# Shaping a nanobody interface against a PqqD family protein

Target, a PqqD family protein from Sphingomonadales: MKQIANDRKITKSGNHVETLVDDEIVLMHIDSGKFFSLSETSRRMWELLGEHDTLPSLVDAMAAEYEVKRGQCEAELTSVLLDLQERTLVTVS

Starting binder, a 124-residue nanobody: QVQLVESGGGLVQPGGSLRLSCAASGFTFSDANLAWFRQAPGKEREGVSWLSAFLGFKTYVDSVKDRFTISRHNANNTVYLQMNMLKPEDTAIYYCAARRSSEFPHAPEDYDYWGQGTQVTVSS

Folding the sequences together gives this model.
């Protein structure tokens, strides 16, 4: 399974605009015009990504706000962040 | 024992809507990654929509994006697929699937539990 090294920086790509609609963040990719939405816990993850730019820091922040096993949080965040990277919504550097 | 039971399939005209339900039992529903797959005659089973356990992260195959919505209701252990603007190419048996792993996979071979399927037919 693909991994994200602990010292890599995870940042929002800046290649999108975003707005809040009915408790969801709707992202529009500037180049393609494609939409993507984040709701509930994934919306909060996206908000925290603005303050936490490494996987361990983001995992710590999420686990502090939610009742979740740290291992589950890390594994699912890794999968989701890699999906967002593939969509060019985040950059891992 | 784990059980997934789909319902809500049927015959509908193009442009119509259906809401599929999948009632789950025998596992901690809130800890599961959930998905809908479909299989049309003569084709391989393909993923339709996925919902992650913790983040509630939703993804869709491109052909159904903006027409289908996956959701779940933890109080009644049910996952839903709202299908709008249905097209003949959406005709298939739809399957609910679940995985208790912390990973969020998309391939059918990575899902542990399956329902029996419900037929959706879109025809004029």
């Amino acid at each position: 399974m693909k991994q994200i090294a602990n010292d890599r920086k995870i940042t929002k790509s800046g290649n999108h605009v975003e707005t809040l609609v009915d408790d969801e963040i709707v992202l529009m990719h500037i180049d393609s015009g494609k939409f993507f939405s984040l709701s509930e816990t994934s919306r909060r993850m996206w908000e925290l990504l603005g303050e936490h730019d490494t996987l361990p820091s983001l995992v710590d922040a999420m686990a502090a706000e939610y009742e979740v096993k740290r291992g589950q949080c890390e594994a699912e965040l890794t999968s989701v962040l890699l999906d967002l990277q593939e969509r060019t919504l985040v950059t891992v550097s | 024992q784990v059980q997934l039971v789909e319902s809500g399939g049927g015959l509908v005209q193009p442009g119509g809507s259906l809401r599929l339900s999948c009632a789950a039992s025998g596992f901690t529903f809130s800890d599961a990654n959930l998905a809908w797959f479909r299989q049309a005659p003569g084709k391989e089973r393909e993923g339709v929509s996925w919902l992650s356990a913790f983040l509630g992260f939703k993804t869709y195959v491109d052909s159904v994006k903006d027409r289908f919505t996956i959701s779940r209701h933890n109080a009644n252990n049910t996952v839903y697929l709202q299908m709008n603007m249905l097209k003949p190419e959406d005709t298939a048996i739809y399957y609910c699937a679940a995985r208790r792993s912390s990973e969020f996979p998309h391939a059918p071979e990575d899902y542990d539990y399956w329902g029996q399927g419900t037929q959706v037919t879109v025809s004029s």

The site centres on a target helix carrying E76, S79, V80 and D83. Beside it lie two largely nonpolar target patches, one around M62, Y66 and V68 and the other around F36, L38 and L84.

All structures and binding changes here are computational predictions, not experimental observations. Each step mutates the parent sequence, meaning the best binder so far. Numbering runs sequentially along each chain and follows no antibody scheme.

## CDR2 and the surface around target E76

Problem 1. Is the F54M, T59Y variant predicted to bind more strongly than the parent sequence?

Solution. No, much more weakly, so it is dropped. Binder F54 rests against target T41, M62, Y66, V68 and C73. Methionine keeps the backbone hydrogen bond to target E76 but packs only against V68 and Q72. Binder Y59 reaches target V80, and the pose shifts, costing binder L55 its backbone bond to target S42. The ring probably fills its patch better than a flexible chain, though either mutation could be responsible.

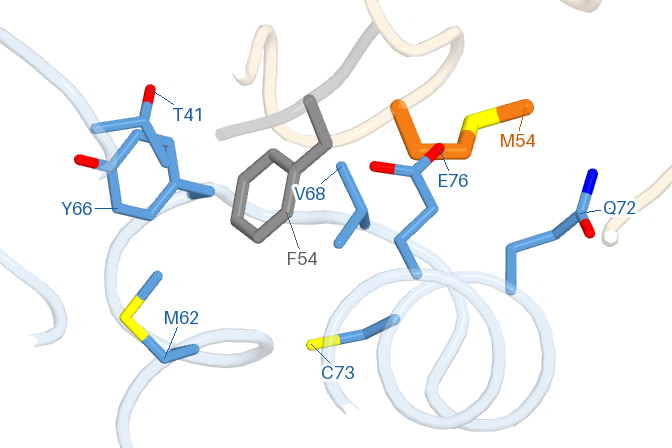
F54M near target M62, Y66, V68 and Q72, with the old side chain gray, the new one orange and target residues blue. These views use one predicted model apiece and draw its polar contacts as dashes; the text goes by what most predictions agree on, which may be fewer bonds.

Problem 2. Is complex formation predicted to be favoured or disfavoured by L55V with S102D?

Solution. Disfavoured, and the parent sequence stays. The shorter valine still touches target S42, E76 and V80, but loses leucine's contacts with T41, M45 and L77 and its backbone bond to S42. In CDR3, D102 gives up serine's contact with target Q72. Both losses may contribute.

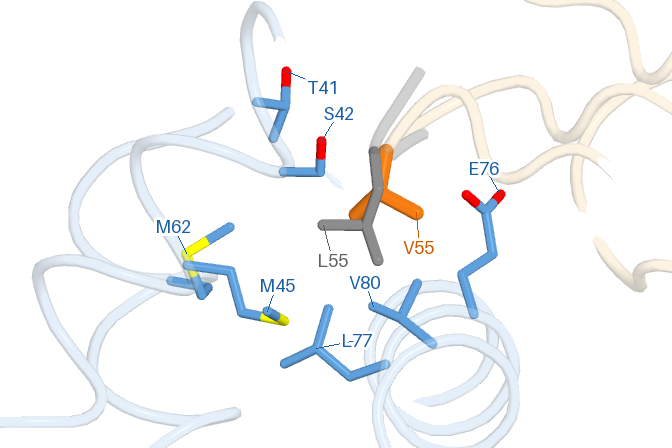
L55V among target T41, S42, M45, L77 and V80.

Problem 3. Rate S52L for predicted binding: helps, hurts or neutral?

Solution. It hurts, so serine stays. Binder S52 hydrogen-bonds to target E76, whereas leucine can only lean against it. Binder F57 also loses target L84, and framework K65 loses its bond to the backbone of target F35. Replacing a carboxylate's polar partner with hydrocarbon is a likely cost.

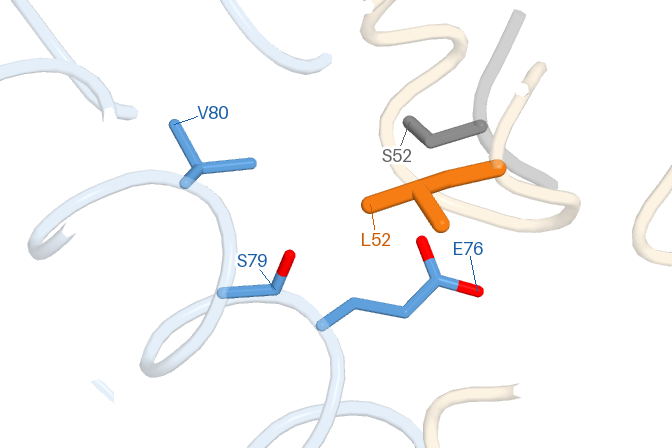
S52L beside target E76, S79 and V80.

Problem 4. Is the L55I, D110Y variant expected to be a stronger binder than the parent sequence?

Solution. No, about equivalent, and it is not carried forward. Isoleucine loses target T41 but, unlike valine, retains M45, L77 and the backbone bond to S42. This suggests that a leucine-sized aliphatic group suits binder position 55. Binder position 110 makes no stable contact with either side chain.

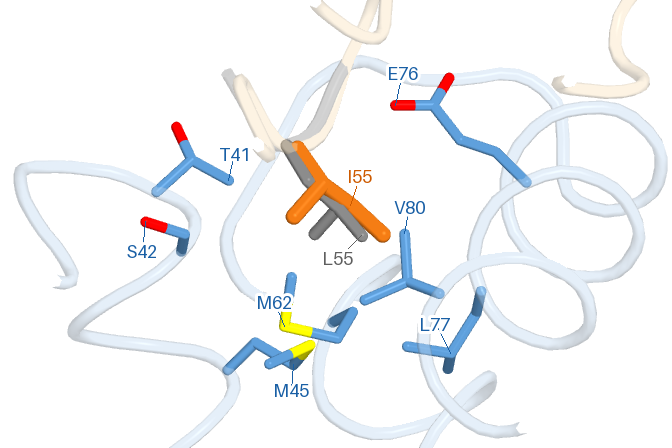
L55I among target T41, S42, M45 and L77.

Problem 5. Does the model favour or disfavour the complex after F57I and F104M?

Solution. It strongly disfavours it, and both are discarded. Binder F57 spans target F36, L38, V80, D83 and L84, while isoleucine reaches only E76 and V80. Binder F104 grazes target S79 and V80, and methionine finds no lasting contact. Binder F54 gains contacts, but L55 and K65 each lose a hydrogen bond. Losing the broad ring at 57 is a plausible cause, though it is not tested alone here.

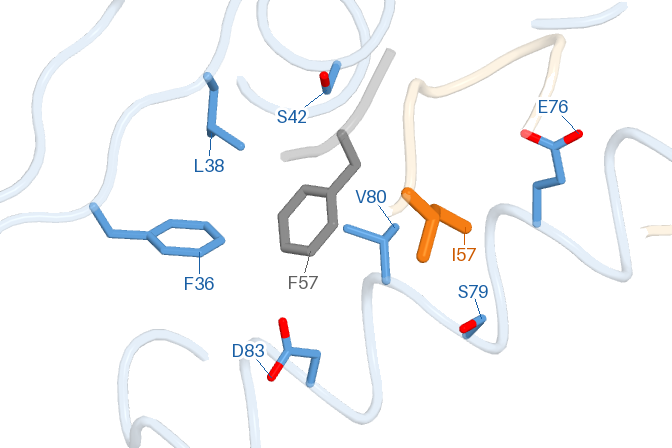
F57I with target F36, L38, E76, V80 and D83.

Problem 6. Do F54N, L55F, F57L and S102K together help, hurt or leave predicted binding unchanged?

Solution. They hurt greatly and are rejected. The model cannot place this variant reliably, so contacts cannot explain the result. Chemically, the set removes two rings that pack against the target and enlarges the side chain at binder position 55.

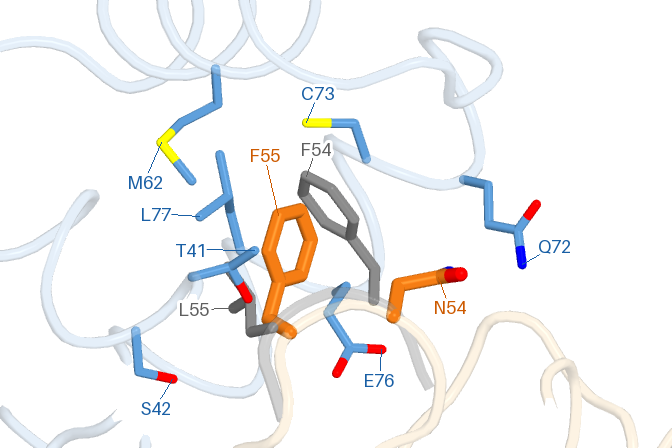
L55F and F54N with target T41, S42, M62, C73 and E76.

Problem 7. Is the S52F variant a stronger predicted binder than the parent sequence?

Solution. No, far weaker, and serine remains. Phenylalanine touches target S79 and V80 as well as E76, but cannot supply serine's hydrogen bond. The added packing apparently fails to repay the cost of putting a bulky nonpolar ring against a charged group.

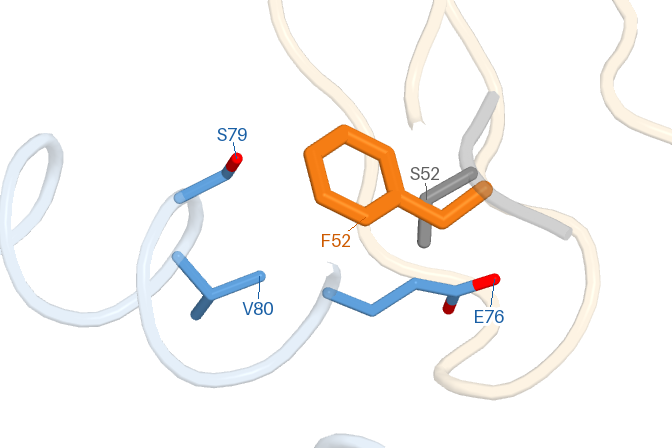
S52F beside target E76, S79 and V80.

## CDR2 and CDR3 along target S79, V80 and D83

Problem 8. Is modelled complex formation favoured or disfavoured by F54I, F57L, K58R and S102T?

Solution. Heavily disfavoured, so none is kept. No dependable pose emerges from which to read new contacts. In the parent sequence, K58 only brushes target F36, while F54 and F57 pack extensively. Their rings are therefore the likelier loss, although no mutation is isolated.

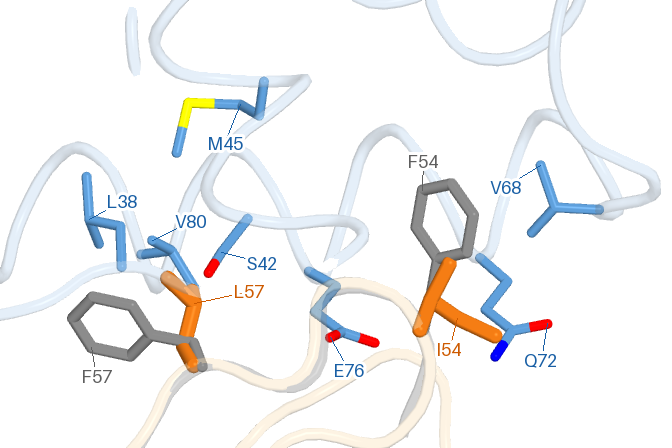
F54I and F57L, laid onto the parent's pose, with target L38, M45, V68, E76 and V80.

Problem 9. Rate F57Y with F104W for predicted binding: helps, hurts or neutral?

Solution. The pair helps, and both enter the parent sequence. Binder Y57 loses target F36 but keeps the packing against L38, V80, D83 and L84 and adds a hydrogen bond to D83. Binder W104 lies against target S79, V80 and D83, where phenylalanine hardly reached the helix. A hydroxyl suits the acidic edge of this patch, and a larger ring can cover more surface, so either or both may explain the gain.

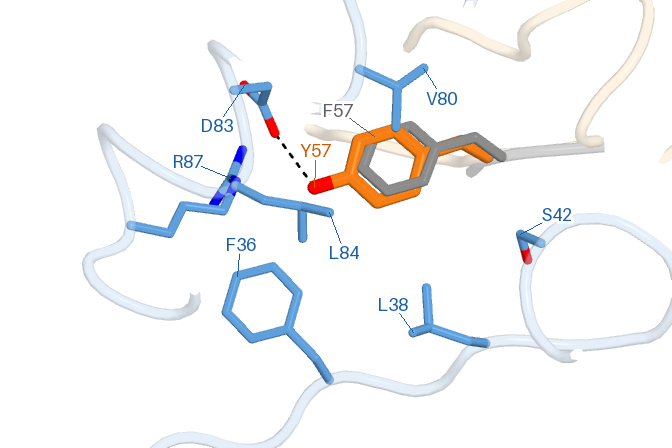
F57Y among target F36, L38, V80, D83 and L84.

Problem 10. Is the S52H variant expected to bind more strongly than the parent sequence?

Solution. No, much more weakly, and it is set aside. Histidine hydrogen-bonds to target S79 in place of E76. It also touches target V80, which binder W104 no longer reaches. Polarity alone seems insufficient at position 52, where small size and the bond to target E76 probably matter.

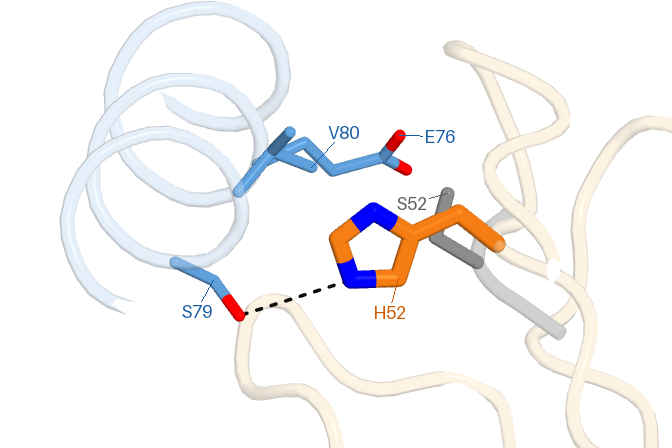
S52H beside target E76, S79 and V80.

Problem 11. Is the complex predicted to be favoured or disfavoured by Y57M?

Solution. Strongly disfavoured, so tyrosine stays. Methionine touches target L38, S42 and V80 but loses L84 and all contact with D83, including the hydrogen bond. Binder W104 also stops packing against target S79. This single mutation supports the inference that position 57 needs an aromatic ring's shape and reach as well as hydrophobicity.

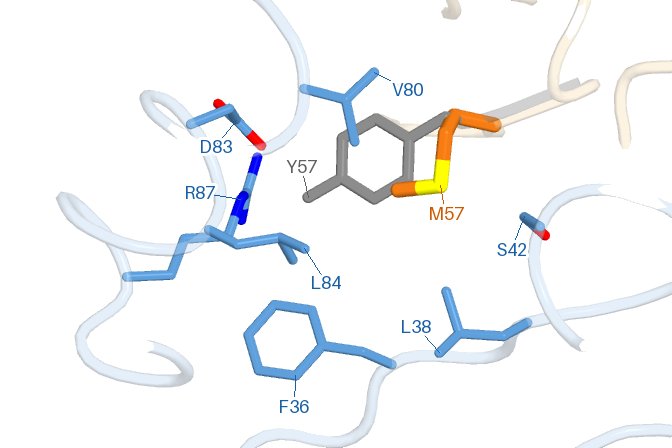
Y57M with target L38, S42, V80, D83 and L84.

## CDR3 and the rim of the site

Problem 12. Does E103Y help, hurt or make no difference to computed binding?

Solution. It helps and is carried forward. Binder E103 touches only target M1, while tyrosine keeps that contact and adds target S79. The gain may come from the extra packing, from removing a negative charge near an acidic helix, or from both.

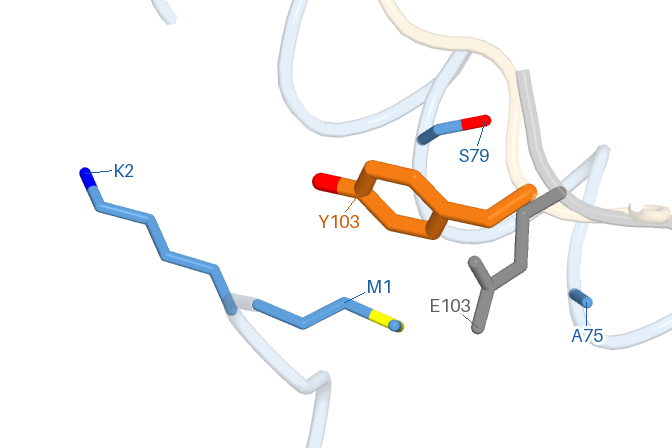
E103Y near target M1, K2, A75 and S79.

Problem 13. Is the variant with N33H, R99V, H106R and P108E a stronger predicted binder than the parent sequence?

Solution. Yes, stronger, and all four are adopted. Binder R106 forms a salt bridge with target D83, which histidine only skimmed. In CDR1, H33 settles against target E76, which asparagine scarcely met. Binder positions 99 and 108 have no stable target contact before or after. Elsewhere, binder T59 gains a hydrogen bond to target R87, while binder L55 and S102 lose packing against target S42 and Q72, respectively. The new charge pair is an appealing explanation, but the credit belongs to the set.

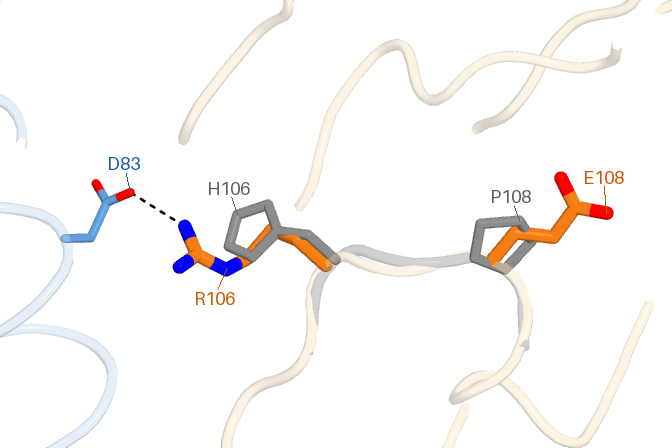
H106R and P108E, shown with target D83.

Problem 14. Do R100L and S102P favour or disfavour the modelled complex?

Solution. Neither; formation is about the same, and the parent sequence stands. Binder position 100 makes no lasting contact either way. Binder S102 by now shares a backbone hydrogen bond with target E76, and proline preserves it. Binder Y103 trades target S79 for A75, and binder T59 loses its bond to target R87, which suggests that this bond is not essential.

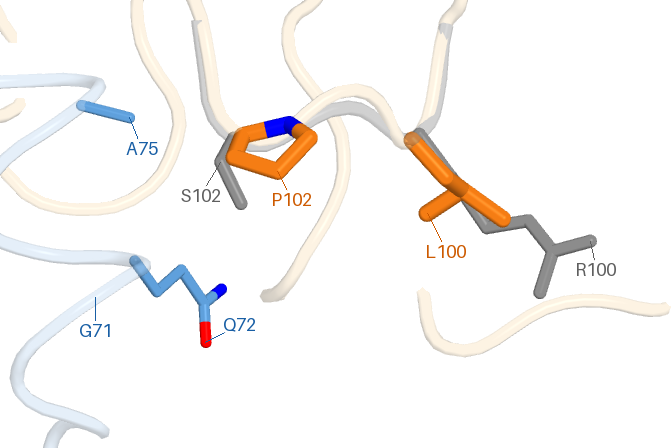
S102P and R100L near target G71, Q72 and A75.

## The loops facing target E76 and D83

Problem 15. Rate S52E with Y103F for predicted binding: helps, hurts or neutral?

Solution. The pair hurts badly and is dropped. Binder E52 replaces the hydrogen bond to target E76 with a nearby like charge. Binder F103 keeps target M1 but loses S79, and the backbone bonds from binder S102 and W104 to the helix disappear. Repulsion is a likely cause, consistent with the poor showing of other large residues at 52, though Y103F may contribute.

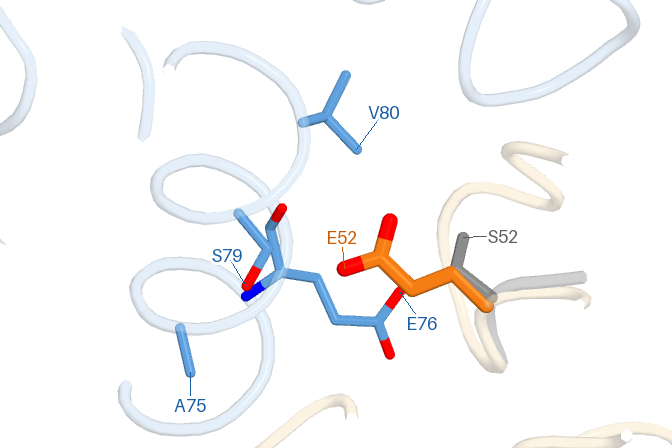
S52E beside target A75, E76, S79 and V80.

Problem 16. Is the L55K, Y57F variant predicted to bind more tightly than the parent sequence?

Solution. No, far more weakly, and neither mutation is kept. The pose is too uncertain to assign contacts. Lysine brings a charge to a position that faced nonpolar target M45, L77 and V80, while phenylalanine lacks the hydroxyl for bonding to target D83. Since the starting binder accommodates F57, L55K is the stronger suspect.

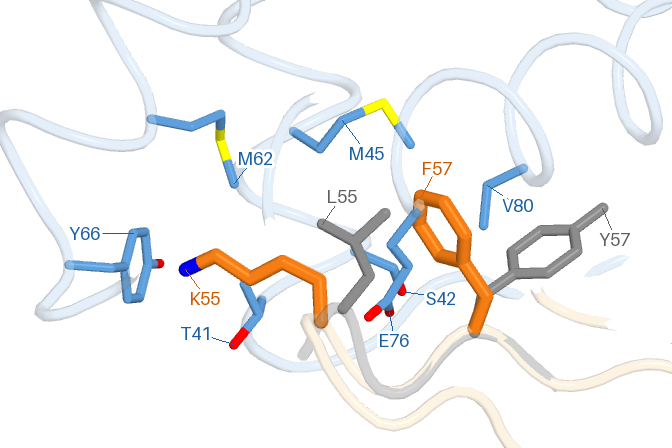
L55K and Y57F, laid onto the parent's pose, with target T41, S42, M45, E76 and V80.

Problem 17. Is complex formation expected to be favoured or disfavoured by S52T, Y57A, S102N and R106S?

Solution. Greatly disfavoured, leaving the parent sequence in place. With no trustworthy pose, only the old contacts offer clues. Y57A removes a broadly packed ring and its hydrogen bond to target D83, and R106S removes the salt bridge to the same residue. Threonine retains a hydroxyl at binder position 52, but its effect cannot be separated from the others.

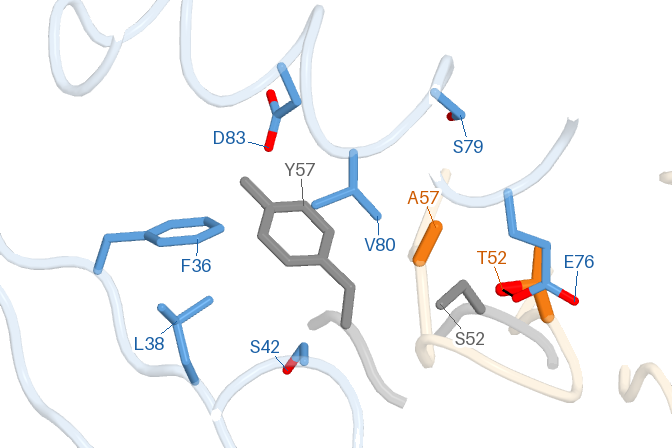
Y57A and S52T with target F36, L38, E76, V80 and D83.

## The whole interface

The best design comes from step 13 and is predicted to bind far better than the start, with a confidently modelled interface. It carries N33H, F57Y, R99V, E103Y, F104W, H106R and P108E.

Its sequence: QVQLVESGGGLVQPGGSLRLSCAASGFTFSDAHLAWFRQAPGKEREGVSWLSAFLGYKTYVDSVKDRFTISRHNANNTVYLQMNMLKPEDTAIYYCAAVRSSYWPRAEEDYDYWGQGTQVTVSS

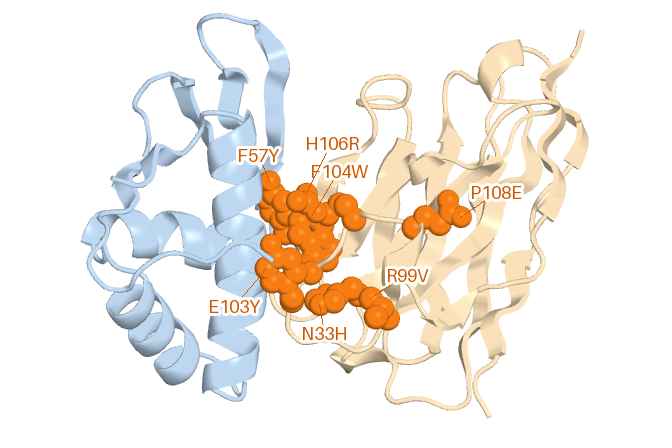
The final complex, with the target pale blue, the binder pale orange and side chains that differ from the start as orange spheres.

The predictions favour a binder anchored by CDR2. They prefer a small serine at 52 to hydrogen-bond to target E76, and phenylalanine at 54 against target M62, Y66 and V68. Position 55 suits leucine or isoleucine, reaching target M45 and L77. Position 57 suits an aromatic ring over target L38, V80 and L84, with tyrosine also bonding to target D83.

Around this core, the predictions favour tyrosine at binder position 103, beside target M1 and S79. Tryptophan at 104 against the helix, arginine at 106 opposite target D83 and histidine at 33 beside target E76 also fit, although each arrives with other mutations. Binder framework residues D62 and K65 add polar links to target K34 and F35.

The clearest things to avoid are bulk at binder position 52 and loss of the ring at 57. Combined mutations also argue against negative charge at 52, a nonaromatic residue at 54, and a smaller or charged side chain at 55.